User: The target is a DUF488 domain-containing protein from Bacillota: MKGKLYLSYFAKLKQGKGKKISMAQFNPKWLKEGDIDLHLKELAPSRDLLLDYKYRKLSWDKYTERYLKQLNNFNRYKNGQLQTRSDLDRLLEYLDNGEDVTLYCFERNGEQCHRYILGDIIKRFGYEVGEI

The starting nanobody, numbered sequentially, is: QVQLQQSGGGLVQAGGSLRLSCAASGRNARFFLAGWFRQAPGKEREFVGGINAITLDKTYADSVRGRFTISRDDAKATVYLQMNSLKPEDTAVYYCATRSYTGSGNGERYYDIWGQGTQVTVSS

Advisor: All structures and binding effects discussed here are computed predictions, not measurements.

User: What happens with K58→T in the binder's CDR2 and Y101→R, T102→P and R109→E in CDR3?

Advisor: Predicted binding is about the same, so the starting design stays. P102 loses threonine's hydrogen bonds to target S86 and D89. R101 forms a salt bridge with target D89, which may compensate, although it sits near the target's positively charged R85.

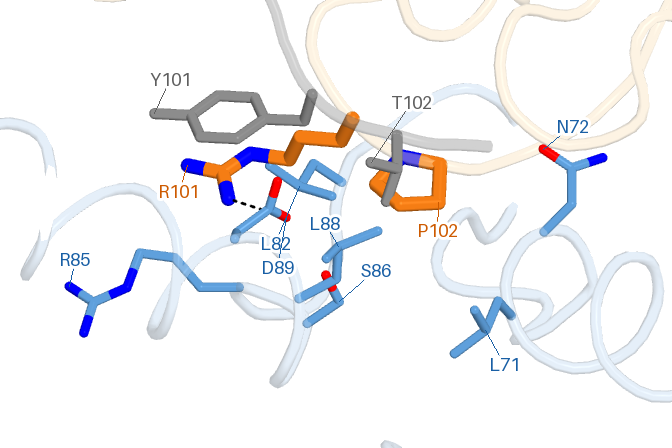
T102→P and Y101→R near target R85, S86 and D89, with old side chains gray, new ones orange and target residues blue. Here and below, any dashes link polar atoms that lie close in one sampled model; some don't hold up in repeat predictions, and the text doesn't count them.

User: What about R30→L and F31→M in CDR1, with T102→L and G103→H?

Advisor: This mutant has weaker predicted binding than the start. Leucine cannot replace R30's salt bridge to target D96 or its hydrogen bond to Y127. L102 likewise loses the bonds to target S86 and D89. New packing by M31 and H103 apparently falls short of compensating.

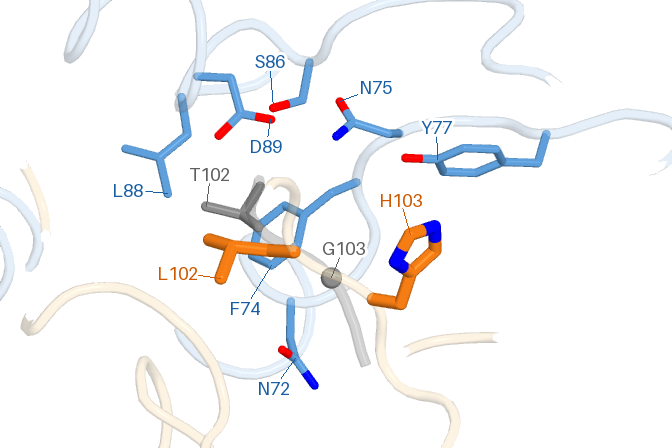
T102→L and G103→H beside target Y77, S86, L88 and D89.

User: And R27→S, R30→Y, N52→P and R109→F, across all three loops?

Advisor: Predicted binding is essentially unchanged, and the start remains the best design so far. Y30 gives up the salt bridge to target D96 but hydrogen-bonds to R124, while F109 rests against target Y77. These exchanges may balance out.

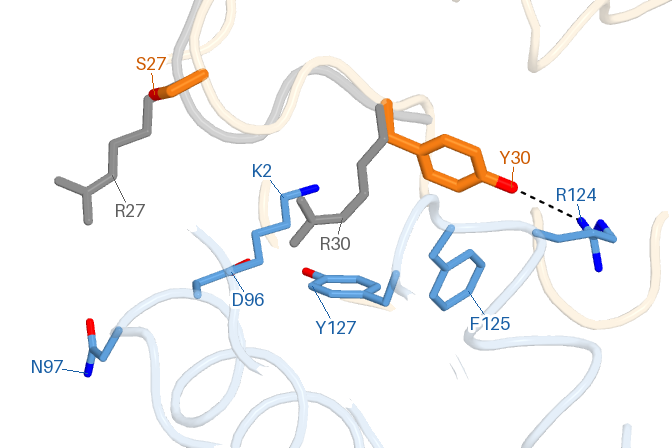
R30→Y and R27→S with target D96, N97, R124 and F125.

User: How do N52→Q, A53→W and T55→F in CDR2 fare with Y101→K?

Advisor: They make predicted binding weaker and are dropped. K101 reaches target E93 with a salt bridge but loses tyrosine's packing against L82 and R85. Q52 gains a hydrogen bond to target N72, which F55 no longer touches. These mixed changes single out no cause.

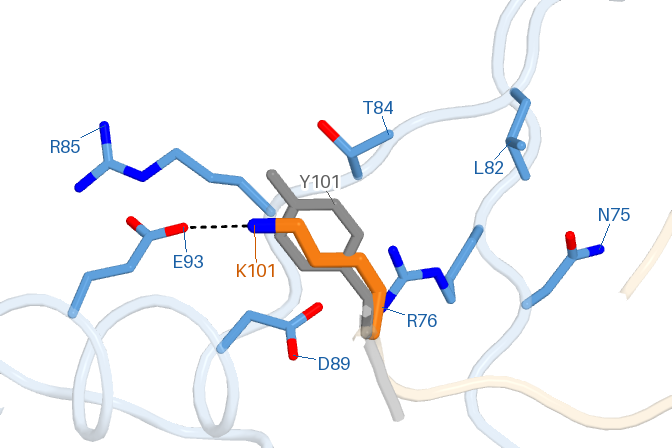
Y101→K among target L82, R85, D89 and E93.

User: What do N52→Y and, in CDR3, R99→Y do?

Advisor: They leave predicted binding about level, so neither is kept. Both rings meet target F74, and the binder shifts position. Hydrogen bonds to target Y77 and S86 disappear, perhaps offset by new salt bridges to D89 and R124.

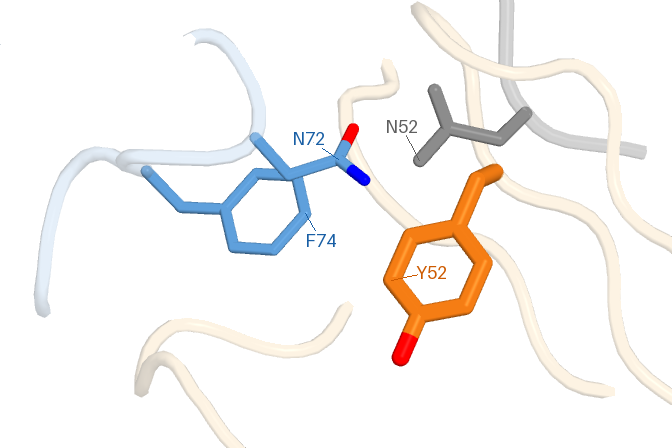
N52→Y next to target N72 and F74.

User: What about Y101→V and S104→N, both in CDR3?

Advisor: Predicted binding is stronger, making this the best design so far. The compact valine retains packing against target R85 and D89, while residue 104 only grazes target N72 either way. No new contact explains the gain.

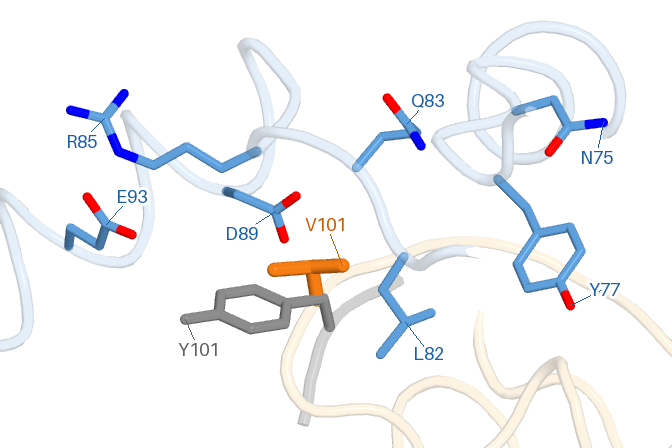
Y101→V with target L82, R85 and D89.

User: From there, what follows from R30→K, I54→P, L56→I and G103→L?

Advisor: Predicted binding becomes much weaker, and the mutant is set aside. It cannot be placed reliably on the target, so its contacts are unknown. Previously, I54 lay against target L68 and N72, and R30 paired with target D96. Proline might distort CDR2, and leucine might crowd the space around 103.

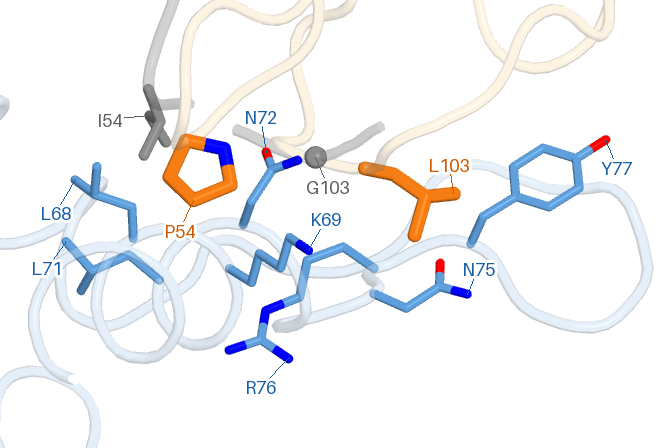
I54→P and G103→L, laid onto the earlier design's pose, near target L68, N72 and N75.

User: And F32→L in CDR1, with A53→G, T102→S and N104→S?

Advisor: Together they give stronger predicted binding and are carried forward, restoring the original S104. S102 keeps the hydrogen bonds to target S86 and D89 without threonine's packing against L88, suggesting that the methyl group is dispensable. L32 loses contact with target L92, and G53 with target F125, so the contacts leave the improvement unexplained.

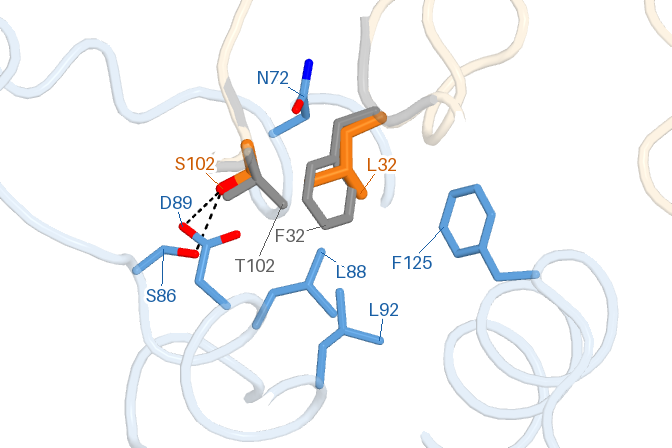
T102→S and F32→L beside target S86, D89, L92 and F125.

User: How does the mutant with L33→Q, V101→Y, S102→P and G107→S compare?

Advisor: Its predicted binding is weaker than that of the best design so far. Proline has neither a hydroxyl nor a backbone NH, and CDR3 loses its bonds to target S86 and D89 while gaining backbone bonds to N75 and Y77. G103 also loses its bond to target N72. An earlier mutant tolerated P102, so any cost probably depends on its neighbours.

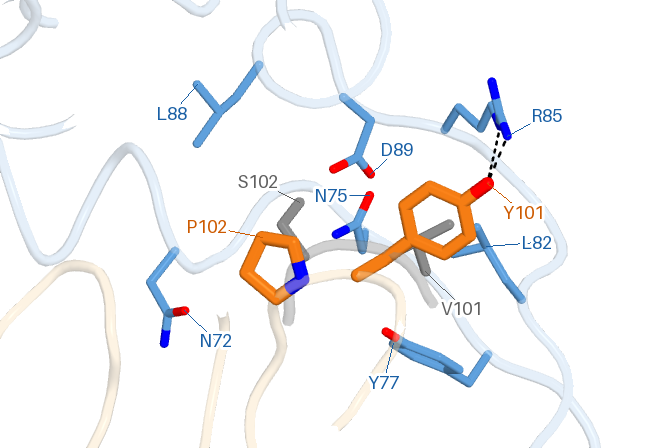
S102→P and V101→Y near target N75, Y77, L82 and D89.

User: What happens with R27→M, D57→Y, S102→I and G103→N?

Advisor: The result is far weaker predicted binding, so none is kept. No dependable binding arrangement emerges. The mutations replace three hydrogen-bonding residues: R27 engaged target D96 and N97, S102 engaged target S86 and D89, and G103 engaged target N72. Disrupting that network is a plausible cause.

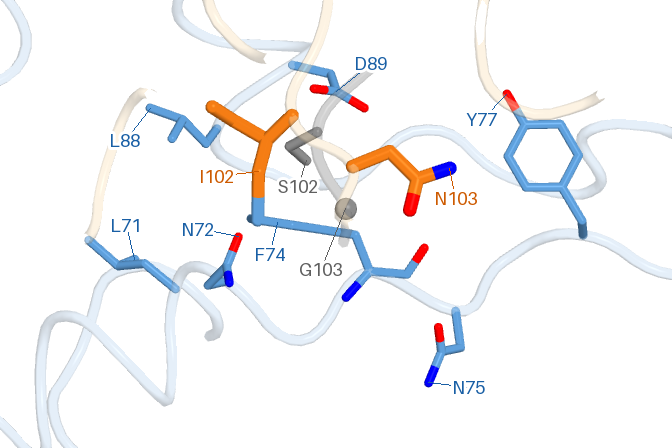
S102→I and G103→N with target N72, L88 and D89.

User: What about L32→R, N52→G, G53→R and S102→W?

Advisor: Predicted binding is much weaker, leaving the best design so far in place. The binder repositions, with W102 lying across target L92, F125 and Y127 and both new arginines forming salt bridges. Meanwhile, R30 leaves target F125 and L56 leaves target R124. The added bulk may force a poorer overall fit despite the new contacts.

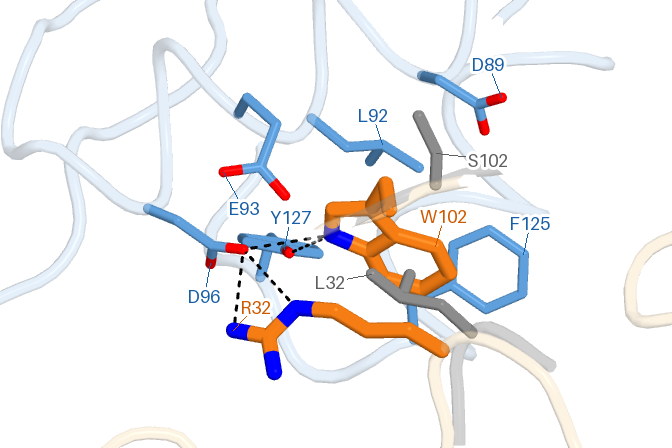
S102→W and L32→R, with the old binder laid onto the new pose, near target D89, E93, D96 and F125.

User: And F31→Y, L32→M, G53→N and T55→V, in CDR1 and CDR2?

Advisor: Here predicted binding is far weaker, and the mutations are discarded. M32 adds packing against target L92, and V55 against target N72, but backbone hydrogen bonds vanish between I54 and target R124 and between G103 and target N72. The loops may be seated less well.

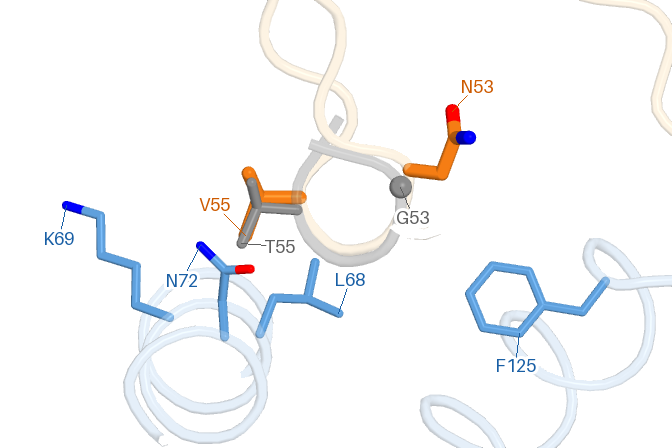
T55→V and G53→N beside target L68, K69, N72 and F125.

User: What do L32→P, G53→W, I54→V and Y110→T do?

Advisor: They make predicted binding stronger, and this becomes the best design so far. In CDR2, the broad W53 ring lies against target R124 and F125 and adds a hydrogen bond to the R124 backbone. V54 trades target L71 and N72 for F125 while keeping L88. P32 and T110 largely withdraw from the target. W53 also appeared in a mutant with weaker predicted binding, so it may need these smaller neighbours.

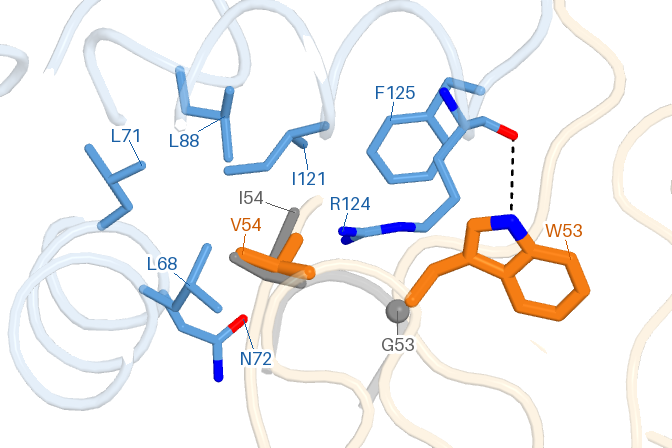
I54→V and G53→W among target L71, L88, R124 and F125.

User: How about W53→A, V54→I, V101→P and G103→S?

Advisor: Predicted binding turns much weaker, so the previous design stands. The binder shifts, and although I54 touches more of the target, A53 loses tryptophan's packing against target R124. CDR3 also loses hydrogen bonds to target N72, N75 and Y77, possibly because proline and serine restrict its shape.

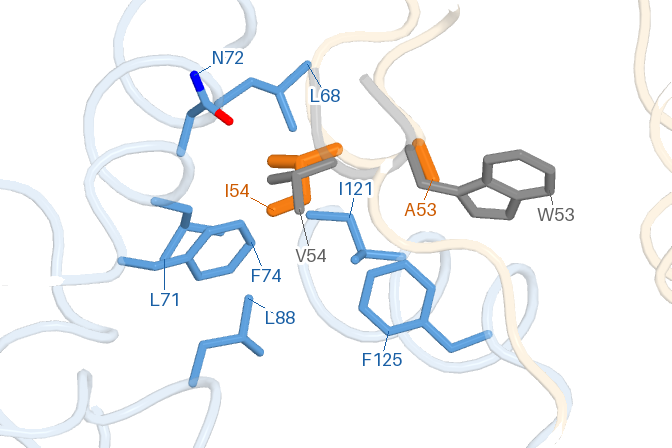
V54→I and W53→A with target L68, L71, L88, I121 and F125.

User: And V54→I, R99→Q, V101→R and G103→Y?

Advisor: This combination has far weaker predicted binding and is not adopted. R101 forms a salt bridge with target D89, but Q99 loses the hydrogen bond to target Y77, and Y103 the backbone bond to target N72. The binder moves, and CDR1 loses contacts with target F125 and Y127. A ring at 103 may be too bulky.

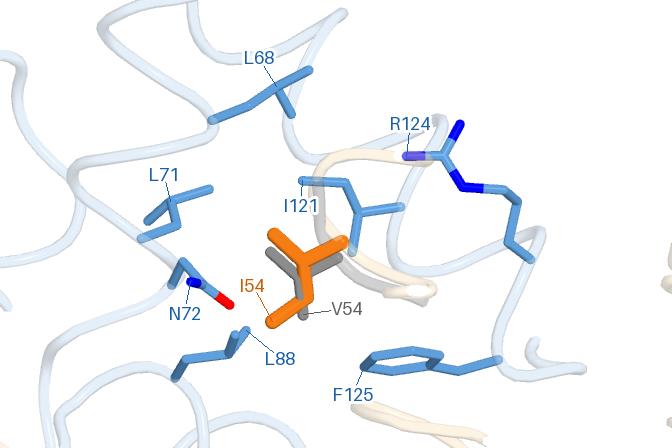
V54→I near target L71, N72, L88 and R124.

User: Which design is best overall?

Advisor: The one carrying F32→P, A53→W, I54→V, Y101→V, T102→S and Y110→T. Its predicted binding is much stronger than the start's, and its interface is modelled with confidence.

Its sequence is: QVQLQQSGGGLVQAGGSLRLSCAASGRNARFPLAGWFRQAPGKEREFVGGINWVTLDKTYADSVRGRFTISRDDAKATVYLQMNSLKPEDTAVYYCATRSVSGSGNGERTYDIWGQGTQVTVSS

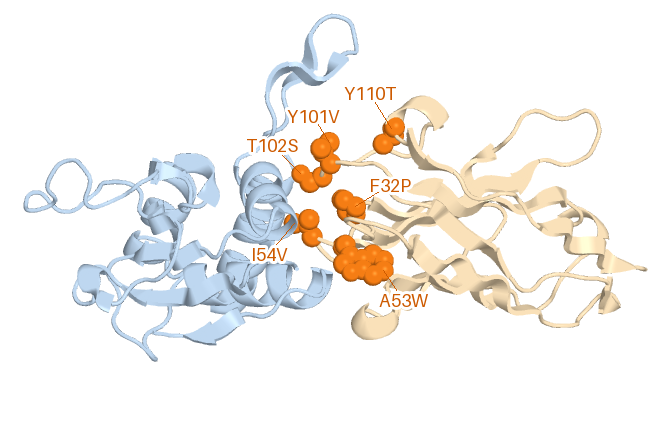
The whole final complex, with the target pale blue, the binder pale orange and side chains that differ from the start as orange spheres.

User: What does this target want from a binder?

Advisor: The predictions favor hydrophobic packing around target L88 and F125, surrounded by hydrogen bonds. In CDR2, aromatic W53 and compact V54 cover that patch, and both bond to target R124 through their backbones. In CDR1, the long, positive R30 lies against target L92 and F125 and pairs with D96, although one mutant tolerates tyrosine there.

In CDR3, they favor R99 bonding to target Y77, followed by small residues: valine at 101 against target L82, serine at 102 bonding to target N75 and D89, and glycine at 103 with its backbone bonded to target N72.

They disfavor bulky hydrophobic residues at 102, replacement of G103, and extra salt bridges or packing gained at the expense of the loops' hydrogen bonds. Every mutant combines several mutations, so these preferences for individual positions remain inferences.